The target is the alpha subunit of exodeoxyribonuclease V from Pseudomonadota, and the sequence shown may be a single domain of it. Its binding site lies mainly across beta strands, where hydrophobic side chains sit beside polar ones. The binder is a nanobody (VHH) of 113 residues.

Target sequence: MKTSSNLPHNTDHPQEKLQGSVERVTFHSESSGFCVLRVKVKGQRELITVIGSAASATAGEYIDCLGFWVNDRQHGQQFKTVSIKIVPPTTAKAV

Starting nanobody: QVQLQESGGGLVQAGGSLRLSCAASGNISSFLVVGWYRQAPGKEREFVAAILSLGITNYADSVKGRFTISRDNAKNTVYLQMNSLKPEDTAVYYCASIDKDYWGQGTQVTVSS

A model of the two together, with the target as the first chain:
Amino acid sequence: MKTSSNLPHNTDHPQEKLQGSVERVTFHSESSGFCVLRVKVKGQRELITVIGSAASATAGEYIDCLGFWVNDRQHGQQFKTVSIKIVPPTTAKAV
Amino acid sequence: QVQLQESGGGLVQAGGSLRLSCAASGNISSFLVVGWYRQAPGKEREFVAAILSLGITNYADSVKGRFTISRDNAKNTVYLQMNSLKPEDTAVYYCASIDKDYWGQGTQVTVSS
Repeated sequence: MKTSSNLPHNTDHPQEKLQGSVERVTFHSESSGFCVLRVKVKGQRELITVIGSAASATAGEYIDCLGFWVNDRQHGQQFKTVSIKIVPPTTAKAV
Repeated sequence: QVQLQESGGGLVQAGGSLRLSCAASGNISSFLVVGWYRQAPGKEREFVAAILSLGITNYADSVKGRFTISRDNAKNTVYLQMNSLKPEDTAVYYCASIDKDYWGQGTQVTVSS
């Protein structure tokens, strides 16, 4: 009998990526980095609530997140992050 | 308009416990983030604890391990259980809907040494 496929410690949850611009910072704790962000994501009609940890959080920044979608009956889909990176604006031009 | 009302403050000896309540006049689950803040005389209002609609919690370092925030949606109430109280916890404690910017009137907590 195989036992090597038990519940993985790194989770069966597929980690997903979310990228977008921070529309507003609902909450940010400087001491812990805990933050709740409202993020404009391409292809999403409504702002997405992003929950995570970041040393700084500023409206207007572009962020690249790794994490999981979570459903809230009252507030719809939210994104709980494993990581948040502030991504500088970069445009790659193809010729 | 939703109103928030704190209760449960009072005078307590150091090492003691208090449980603060924050009752909402409307549906408290409609708030994305509900939190507790405190303000001691001569100091800026500071964050204490928050609870998100998903049940995720966060605490200021100064209260972590001693305070517990919780929510009872059926009672439309958020609680702050404060254990192992210290004189430096003396302040007016405010309940707030952080995402809607609604604030209660505050409840005084005084911790005697």

Numbering runs sequentially along each chain, without an antibody scheme. At the start, binder Leu32, Val33, Phe47, Leu52, Ile56 and Ile98 cover a hydrophobic patch made of target Phe27, Phe34, Val36 and Ile51. Binder Ser53 hydrogen-bonds to target Asp72 and Gln78. All structures and binding effects described here are inferred by computation, and none has been measured.

## Mutant 1: N58Y

Binder Asn58, in CDR2, hydrogen-bonds to target Ser32 and rests against Phe34. Tyrosine here is predicted to impair binding severely, so the starting design remains the running best. The mutant cannot be placed reliably on the target. Tyrosine may be too long to fit while keeping the bond to Ser32.

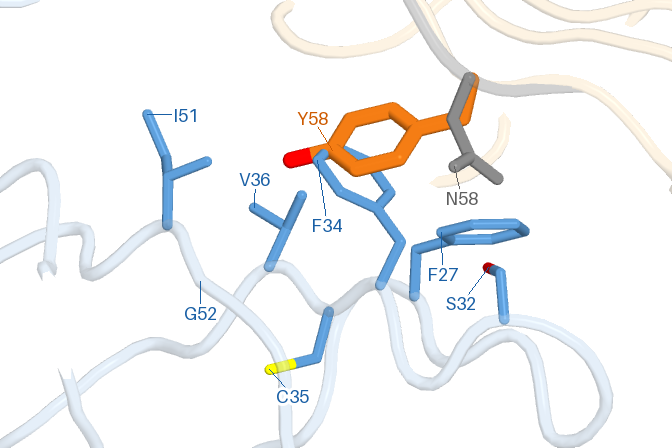
N58Y is laid onto the earlier design's pose near target Phe27, Ser32 and Phe34, with the old side chain gray, the new one orange and target residues blue. In every panel, a dashed line is a polar contact in that particular model; the text goes by what most predictions agree on, which may be fewer bonds.

## Mutant 2: V33L/L54I

Binder Val33, in CDR1, touches target Val36, while Leu54, in CDR2, lies against target Val70, Asp72 and Gln78. Together the replacements are predicted to improve binding, and both enter the running best.

Leu33 reaches target Phe27, and Ile54 stays against Val70 and Asp72. Binder Ser30 loses a backbone hydrogen bond to target His75, and binder Ile56 leaves target Ile51. Leucine's extra reach may cover the hydrophobic patch better, but neither replacement can be credited separately.

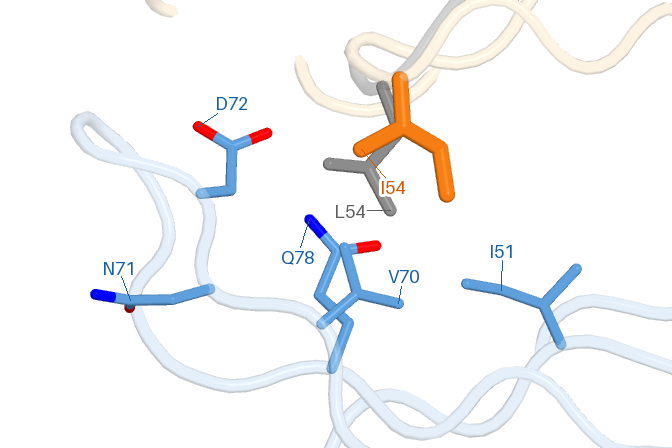
L54I is shown with target Val70, Asp72 and Gln78.

## Mutant 3: F31L

In CDR1, binder Phe31 only grazes target His75. Leucine is predicted to leave binding about the same and is not kept. It makes the same faint contact, suggesting that the aromatic ring adds little to the interface.

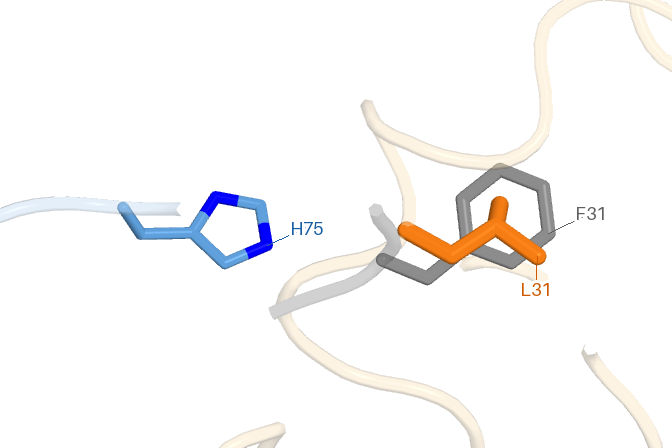
F31L is shown beside target His75.

## Mutant 4: F31K

The same binder Phe31, at the fringe of target His75, now becomes lysine. This is predicted to impair binding greatly, and phenylalanine stays. No dependable complex emerges, and so faint an original contact cannot explain the result. Perhaps a hydrophobic residue here supports the shape of CDR1.

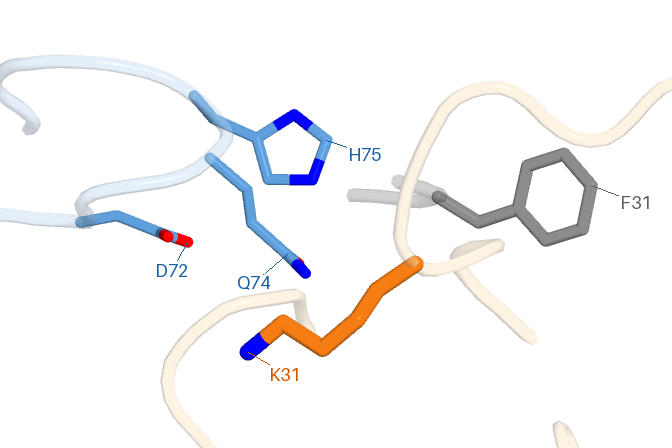
F31K appears with target Asp72, Gln74 and His75.

## Mutant 5: T57W

Binder Thr57, in CDR2, has no lasting contact with the target. Its replacement by tryptophan is predicted to improve binding, giving a new running best.

Trp57 lies along target Ser4, Ser5 and Asn6, with backbone hydrogen bonds to Ser5 and Asn6. Its neighbors join in: the Gly55 backbone bonds to target Asn6, Ile56 meets target Leu7, and Asn58 bonds to the backbone of target Ser4. The broad indole ring probably gives the target's N-terminal loop a surface to settle on, extending the interface.

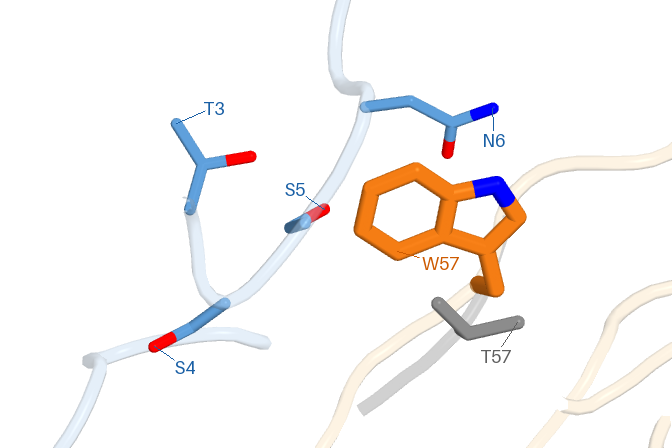
T57W is shown with target Ser4, Ser5 and Asn6.

## Mutant 6: Y59H

Binder Tyr59, in CDR2, shares a backbone-to-backbone hydrogen bond with target Ser4. With histidine, predicted binding is essentially unchanged, so tyrosine remains. The bond persists, and binder Trp57 gains a similar one with target Asn6. A main-chain contact plausibly tolerates exchanging one ring for another.

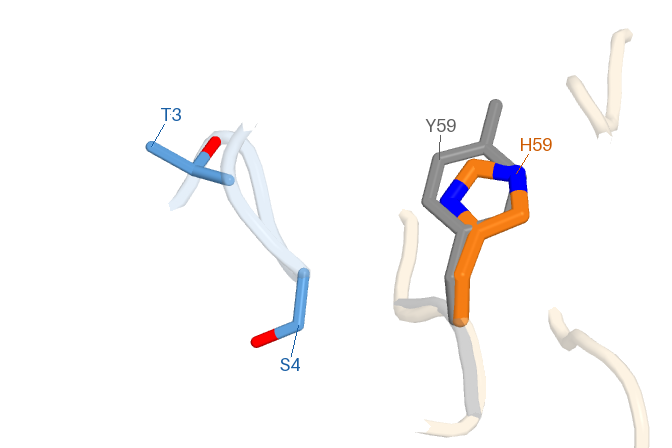
Y59H is drawn beside target Thr3 and Ser4.

## Mutant 7: L32I

Binder Leu32, in CDR1, leans on target His75. Its isomer isoleucine is predicted to impair binding and is dropped. Ile32 still meets His75, but neighboring Leu33 loses target Phe27. Isoleucine branches closer to the backbone, which may fit this stretch of CDR1 less well.

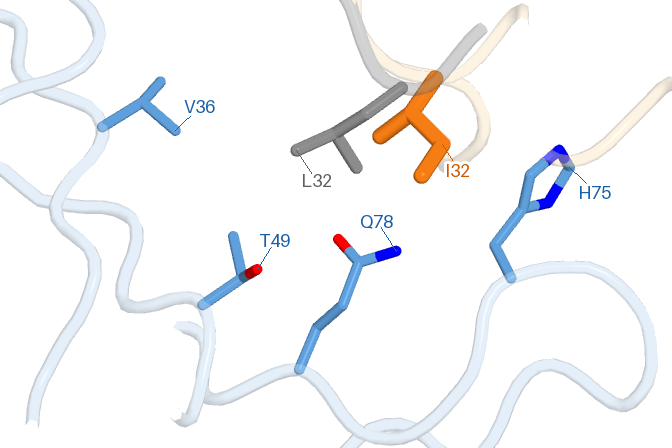
L32I is shown among target Val36, Thr49, His75 and Gln78.

## Mutant 8: F31H/S53H

Histidines replace binder Phe31, which brushes target His75, and CDR2 Ser53, which hydrogen-bonds to target Asp72. The pair is predicted to impair binding sharply, and neither is retained.

His31 remains peripheral. His53 rests on target His75 and bonds to Gln78 in place of Asp72. Binder Ile54 also loses Asp72, although binder Ser29 gains a hydrogen bond to target Gln74. Extra bulk at 53 may disturb the fit around Asp72, but the more polar residue at 31 could also contribute.

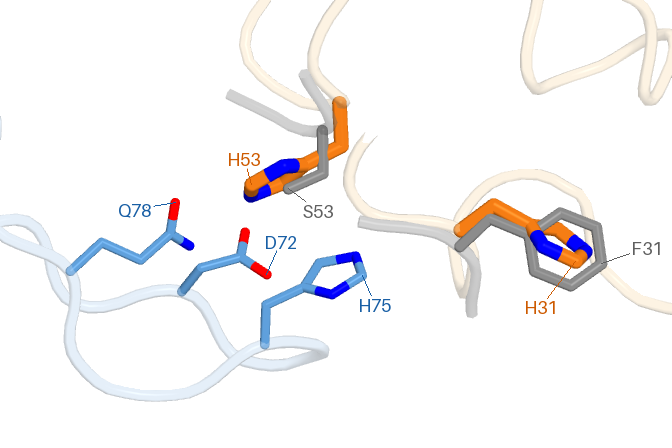
S53H and F31H appear with target Asp72, His75 and Gln78.

## Mutant 9: G55R/N58D

In CDR2, the backbone of binder Gly55 bonds to target Asn6, while binder Asn58 bonds to target Ser4 and Ser32 and touches Phe34. These charged replacements are predicted to impair binding severely and are discarded.

The modelled placement is too uncertain to give contacts. Aspartate lacks asparagine's side-chain hydrogen-bond donor, and arginine adds bulk where there was none, so either could be responsible.

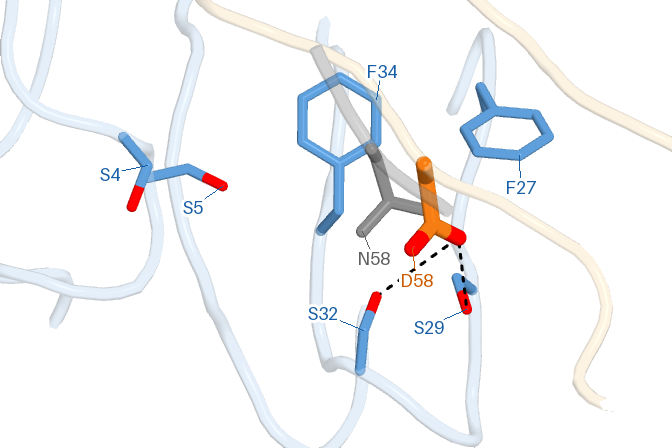
N58D is shown with target Ser4, Ser32 and Phe34.

## Mutant 10: S53K/I98W

Binder Ser53 hydrogen-bonds to target Asp72, and Ile98, in CDR3, contacts target Phe27. Enlarging both is predicted to impair binding greatly, and the running best stands.

Lys53 forms a salt bridge with target Asp72, bonds to Gln74 and touches His75, while Trp98 keeps Phe27. These attractive-looking contacts do not explain the loss. Crowding at either position, or the cost of stripping water from lysine, may outweigh them.

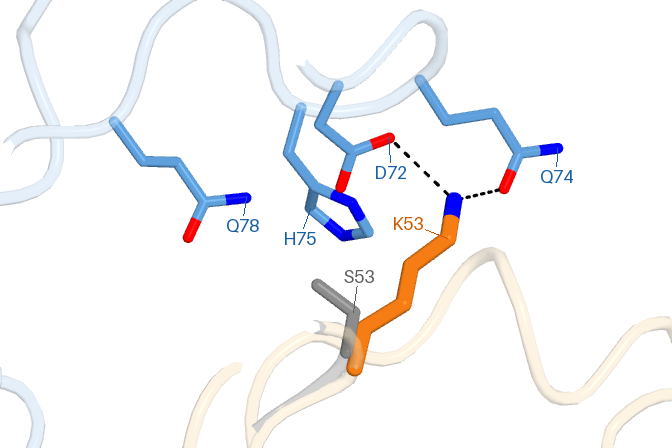
S53K is drawn with target Asp72, Gln74 and His75.

## Mutant 11: N58H

Binder Asn58 hydrogen-bonds to target Ser32 and the Ser4 backbone, and sits against Phe34. Histidine is predicted to improve binding and joins the running best.

His58 preserves those interactions and also packs against Ser4. Its compact imidazole ring seems to add contact surface while retaining the polar atoms needed to link the target's N-terminal loop with Ser32.

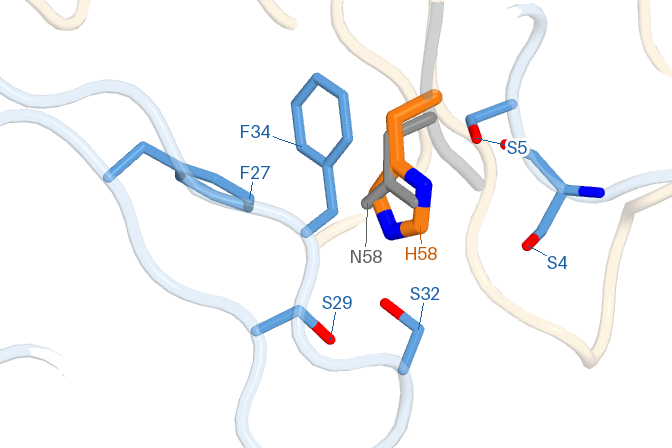
N58H is shown among target Ser4, Ser32 and Phe34.

## Mutant 12: H58F

Phenylalanine now replaces binder His58, which bonds to target Ser4 and Ser32 and contacts Phe34. The change is predicted to impair binding, so histidine stays.

Phe58 touches target Ser4, Ser5, Phe27, Ser29, Ser32 and Phe34, but its ring cannot make the hydrogen bonds. In this serine-rich setting, wider contact apparently does not compensate for them.

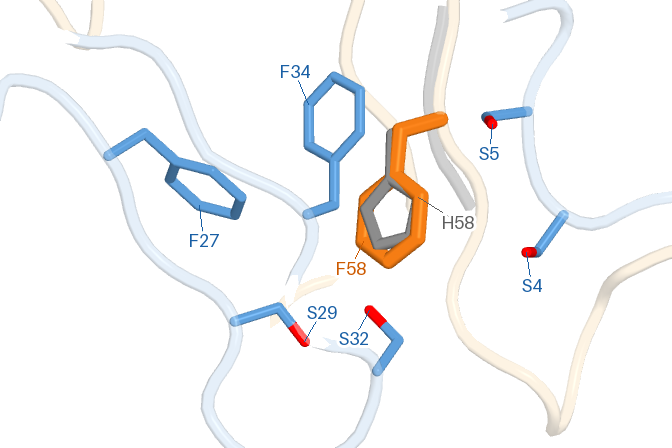
H58F appears with target Ser4, Phe27, Ser29, Ser32 and Phe34.

## Mutant 13: I54H

In the running best, binder Ile54 nestles against target Val70, Asp72 and Gln78. Placing histidine here is predicted to impair binding, and the mutant is set aside. His54 keeps Val70 and hydrogen-bonds to Gln78 but no longer rests on Asp72. An aliphatic side chain, such as leucine or isoleucine, probably matches this surface better.

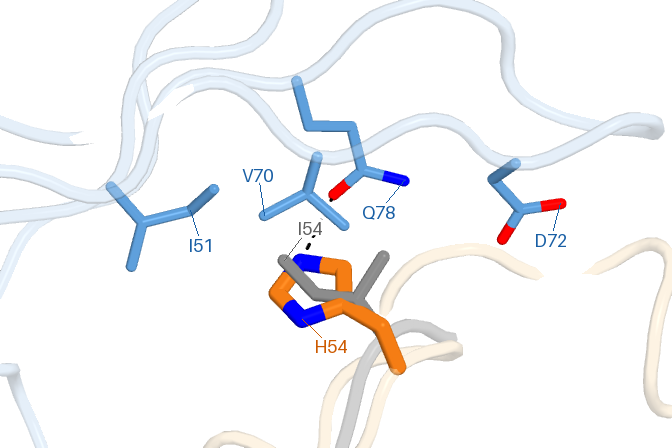
I54H is shown with target Val70, Asp72 and Gln78.

## Mutant 14: G55D

Binder Gly55 meets target Asn6 through a backbone hydrogen bond. Aspartate is predicted to make little difference to binding and is not adopted. The bond survives, though binder Ile56 loses target Leu7, Ile51 and Lys80. The new side chain may be tolerated because it stays clear of the target.

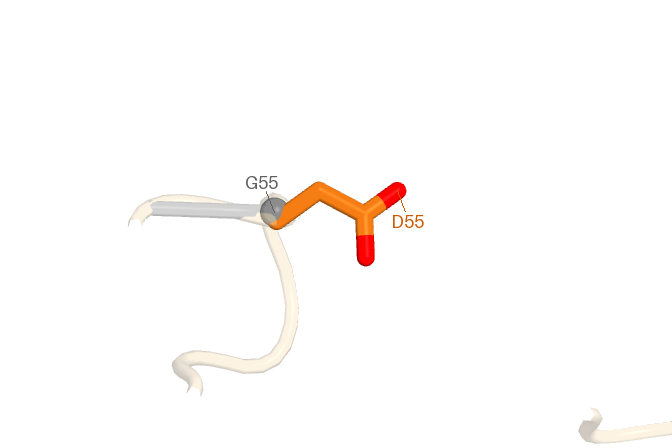
G55D is shown with no target residue close enough to draw.

## Mutant 15: L32Q

Binder Leu32, lying against target His75, becomes glutamine. Binding is predicted to stay much as it is, and leucine is retained.

Gln32 keeps His75 and hydrogen-bonds to target Arg38, Thr49 and Gln78, while binder Asp99 gains a salt bridge with Arg38. Meanwhile, binder Leu33 loses target Phe27, and binder Ile56 loses target Leu7 and Ile51. Polar gains may offset hydrophobic losses. Since L32I also loses the Phe27 contact, that loss alone does not seem to decide the outcome.

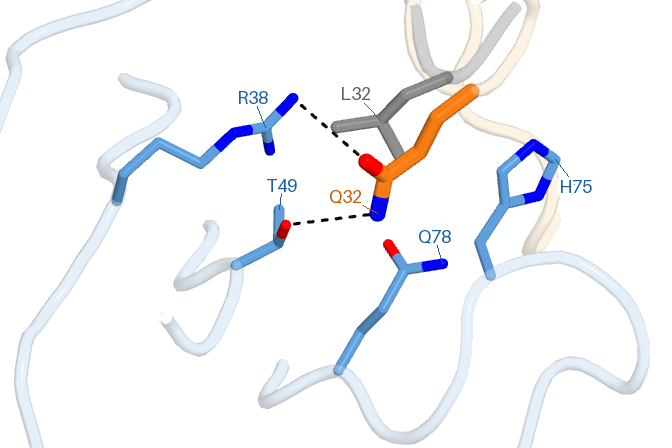
L32Q is drawn with target Arg38, Thr49, His75 and Gln78.

## Mutant 16: S30Y/G55H

Binder Ser30, in CDR1, skims target His75, and the Gly55 backbone bonds to target Asn6. Replacing both is predicted to impair binding heavily, so neither change carries forward.

Tyr30 finds no stable partner, while His55 keeps the backbone bond. Binder Leu33 shifts from target Phe27 to Thr26, Leu52 loses target Val36, and Ser53 loses its bond to target Asp72. The scattered changes suggest a shifted interface, which cannot be assigned to either replacement alone.

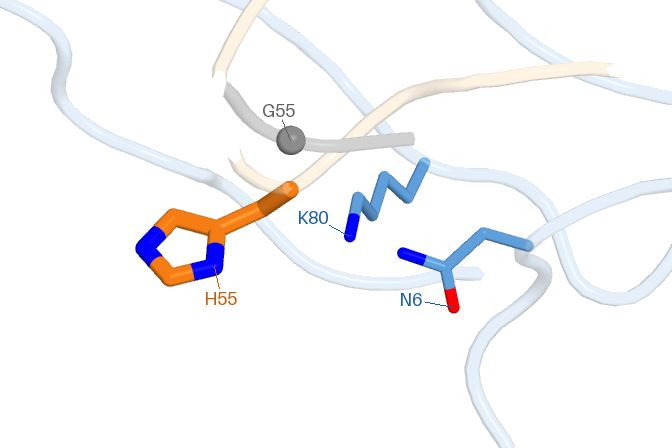
G55H appears beside target Asn6 and Lys80.

## Mutant 17: G55D/Y59G

Binder Gly55 and Tyr59 make backbone hydrogen bonds to target Asn6 and Ser4, respectively. This combination is predicted to impair binding and is not kept.

Both bonds remain, and binder Ser30 regains its bond to target His75. However, binder Ile56 loses target Leu7 and Ile51, and Trp57 loses target Ser5. Because G55D alone is about neutral, suspicion falls on Y59G or the pairing. Glycine may leave this end of CDR2 too flexible.

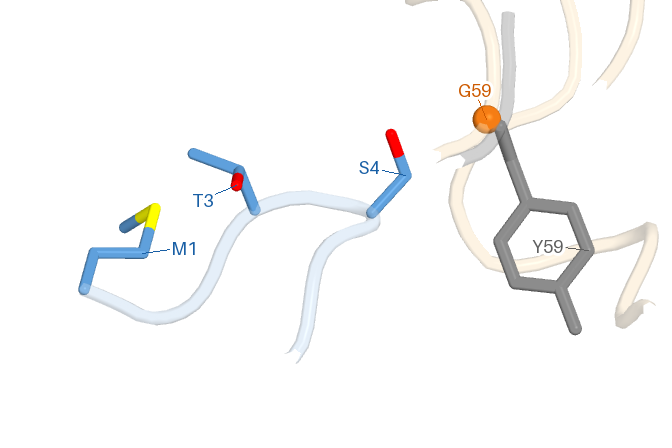
Y59G is shown with target Met1, Thr3 and Ser4.

## Mutant 18: Y59F

This replacement removes the hydroxyl from binder Tyr59, whose backbone pairs with that of target Ser4. No appreciable change in binding is predicted, and tyrosine stays. Phe59 keeps the backbone bond, so the hydroxyl appears dispensable.

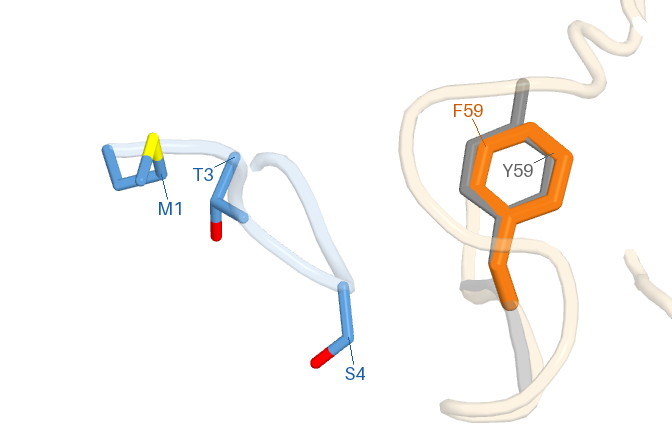
Y59F is drawn with target Met1, Thr3 and Ser4.

## The final design

The overall best is mutant 11, which carries V33L/L54I/T57W/N58H. It is predicted to bind far better than the starting nanobody, with moderate confidence in the modelled interface.

Final sequence: QVQLQESGGGLVQAGGSLRLSCAASGNISSFLLVGWYRQAPGKEREFVAAILSIGIWHYADSVKGRFTISRDNAKNTVYLQMNSLKPEDTAVYYCASIDKDYWGQGTQVTVSS

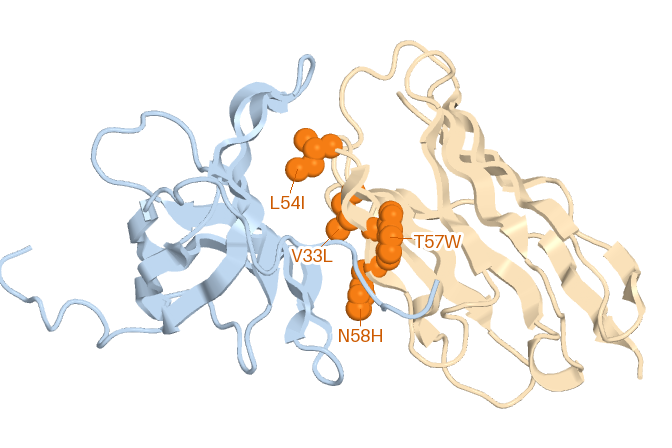
The whole final complex shows the target in pale blue, the binder in pale orange, and side chains that differ from the start as orange spheres.

## What this target wants

The predictions favor a hydrophobic binder face, formed by Leu33, Phe47, Leu52, Ile56 and Ile98, over target Phe27, Phe34, Val36 and Ile51. CDR2 carries most of the interface. Near target Asp72 and Gln78, it does best with a small hydrogen-bonding serine at 53 and an aliphatic residue at 54. Along the target's N-terminal loop, the favored residues are a broad tryptophan at 57 and a compact, hydrogen-bonding histidine at 58, flanked by backbone bonds from 55 and 59.

The models tolerate binder leucine at 31, glutamine at 32, aspartate at 55, and histidine or phenylalanine at 59. They argue against lysine at 31, isoleucine at 32, histidine at 54, and tyrosine or phenylalanine at 58. Less certainly, because the evidence comes from paired replacements, they also disfavor bulky residues at 30, 53, 55 and 98, histidine at 31, aspartate at 58 and glycine at 59.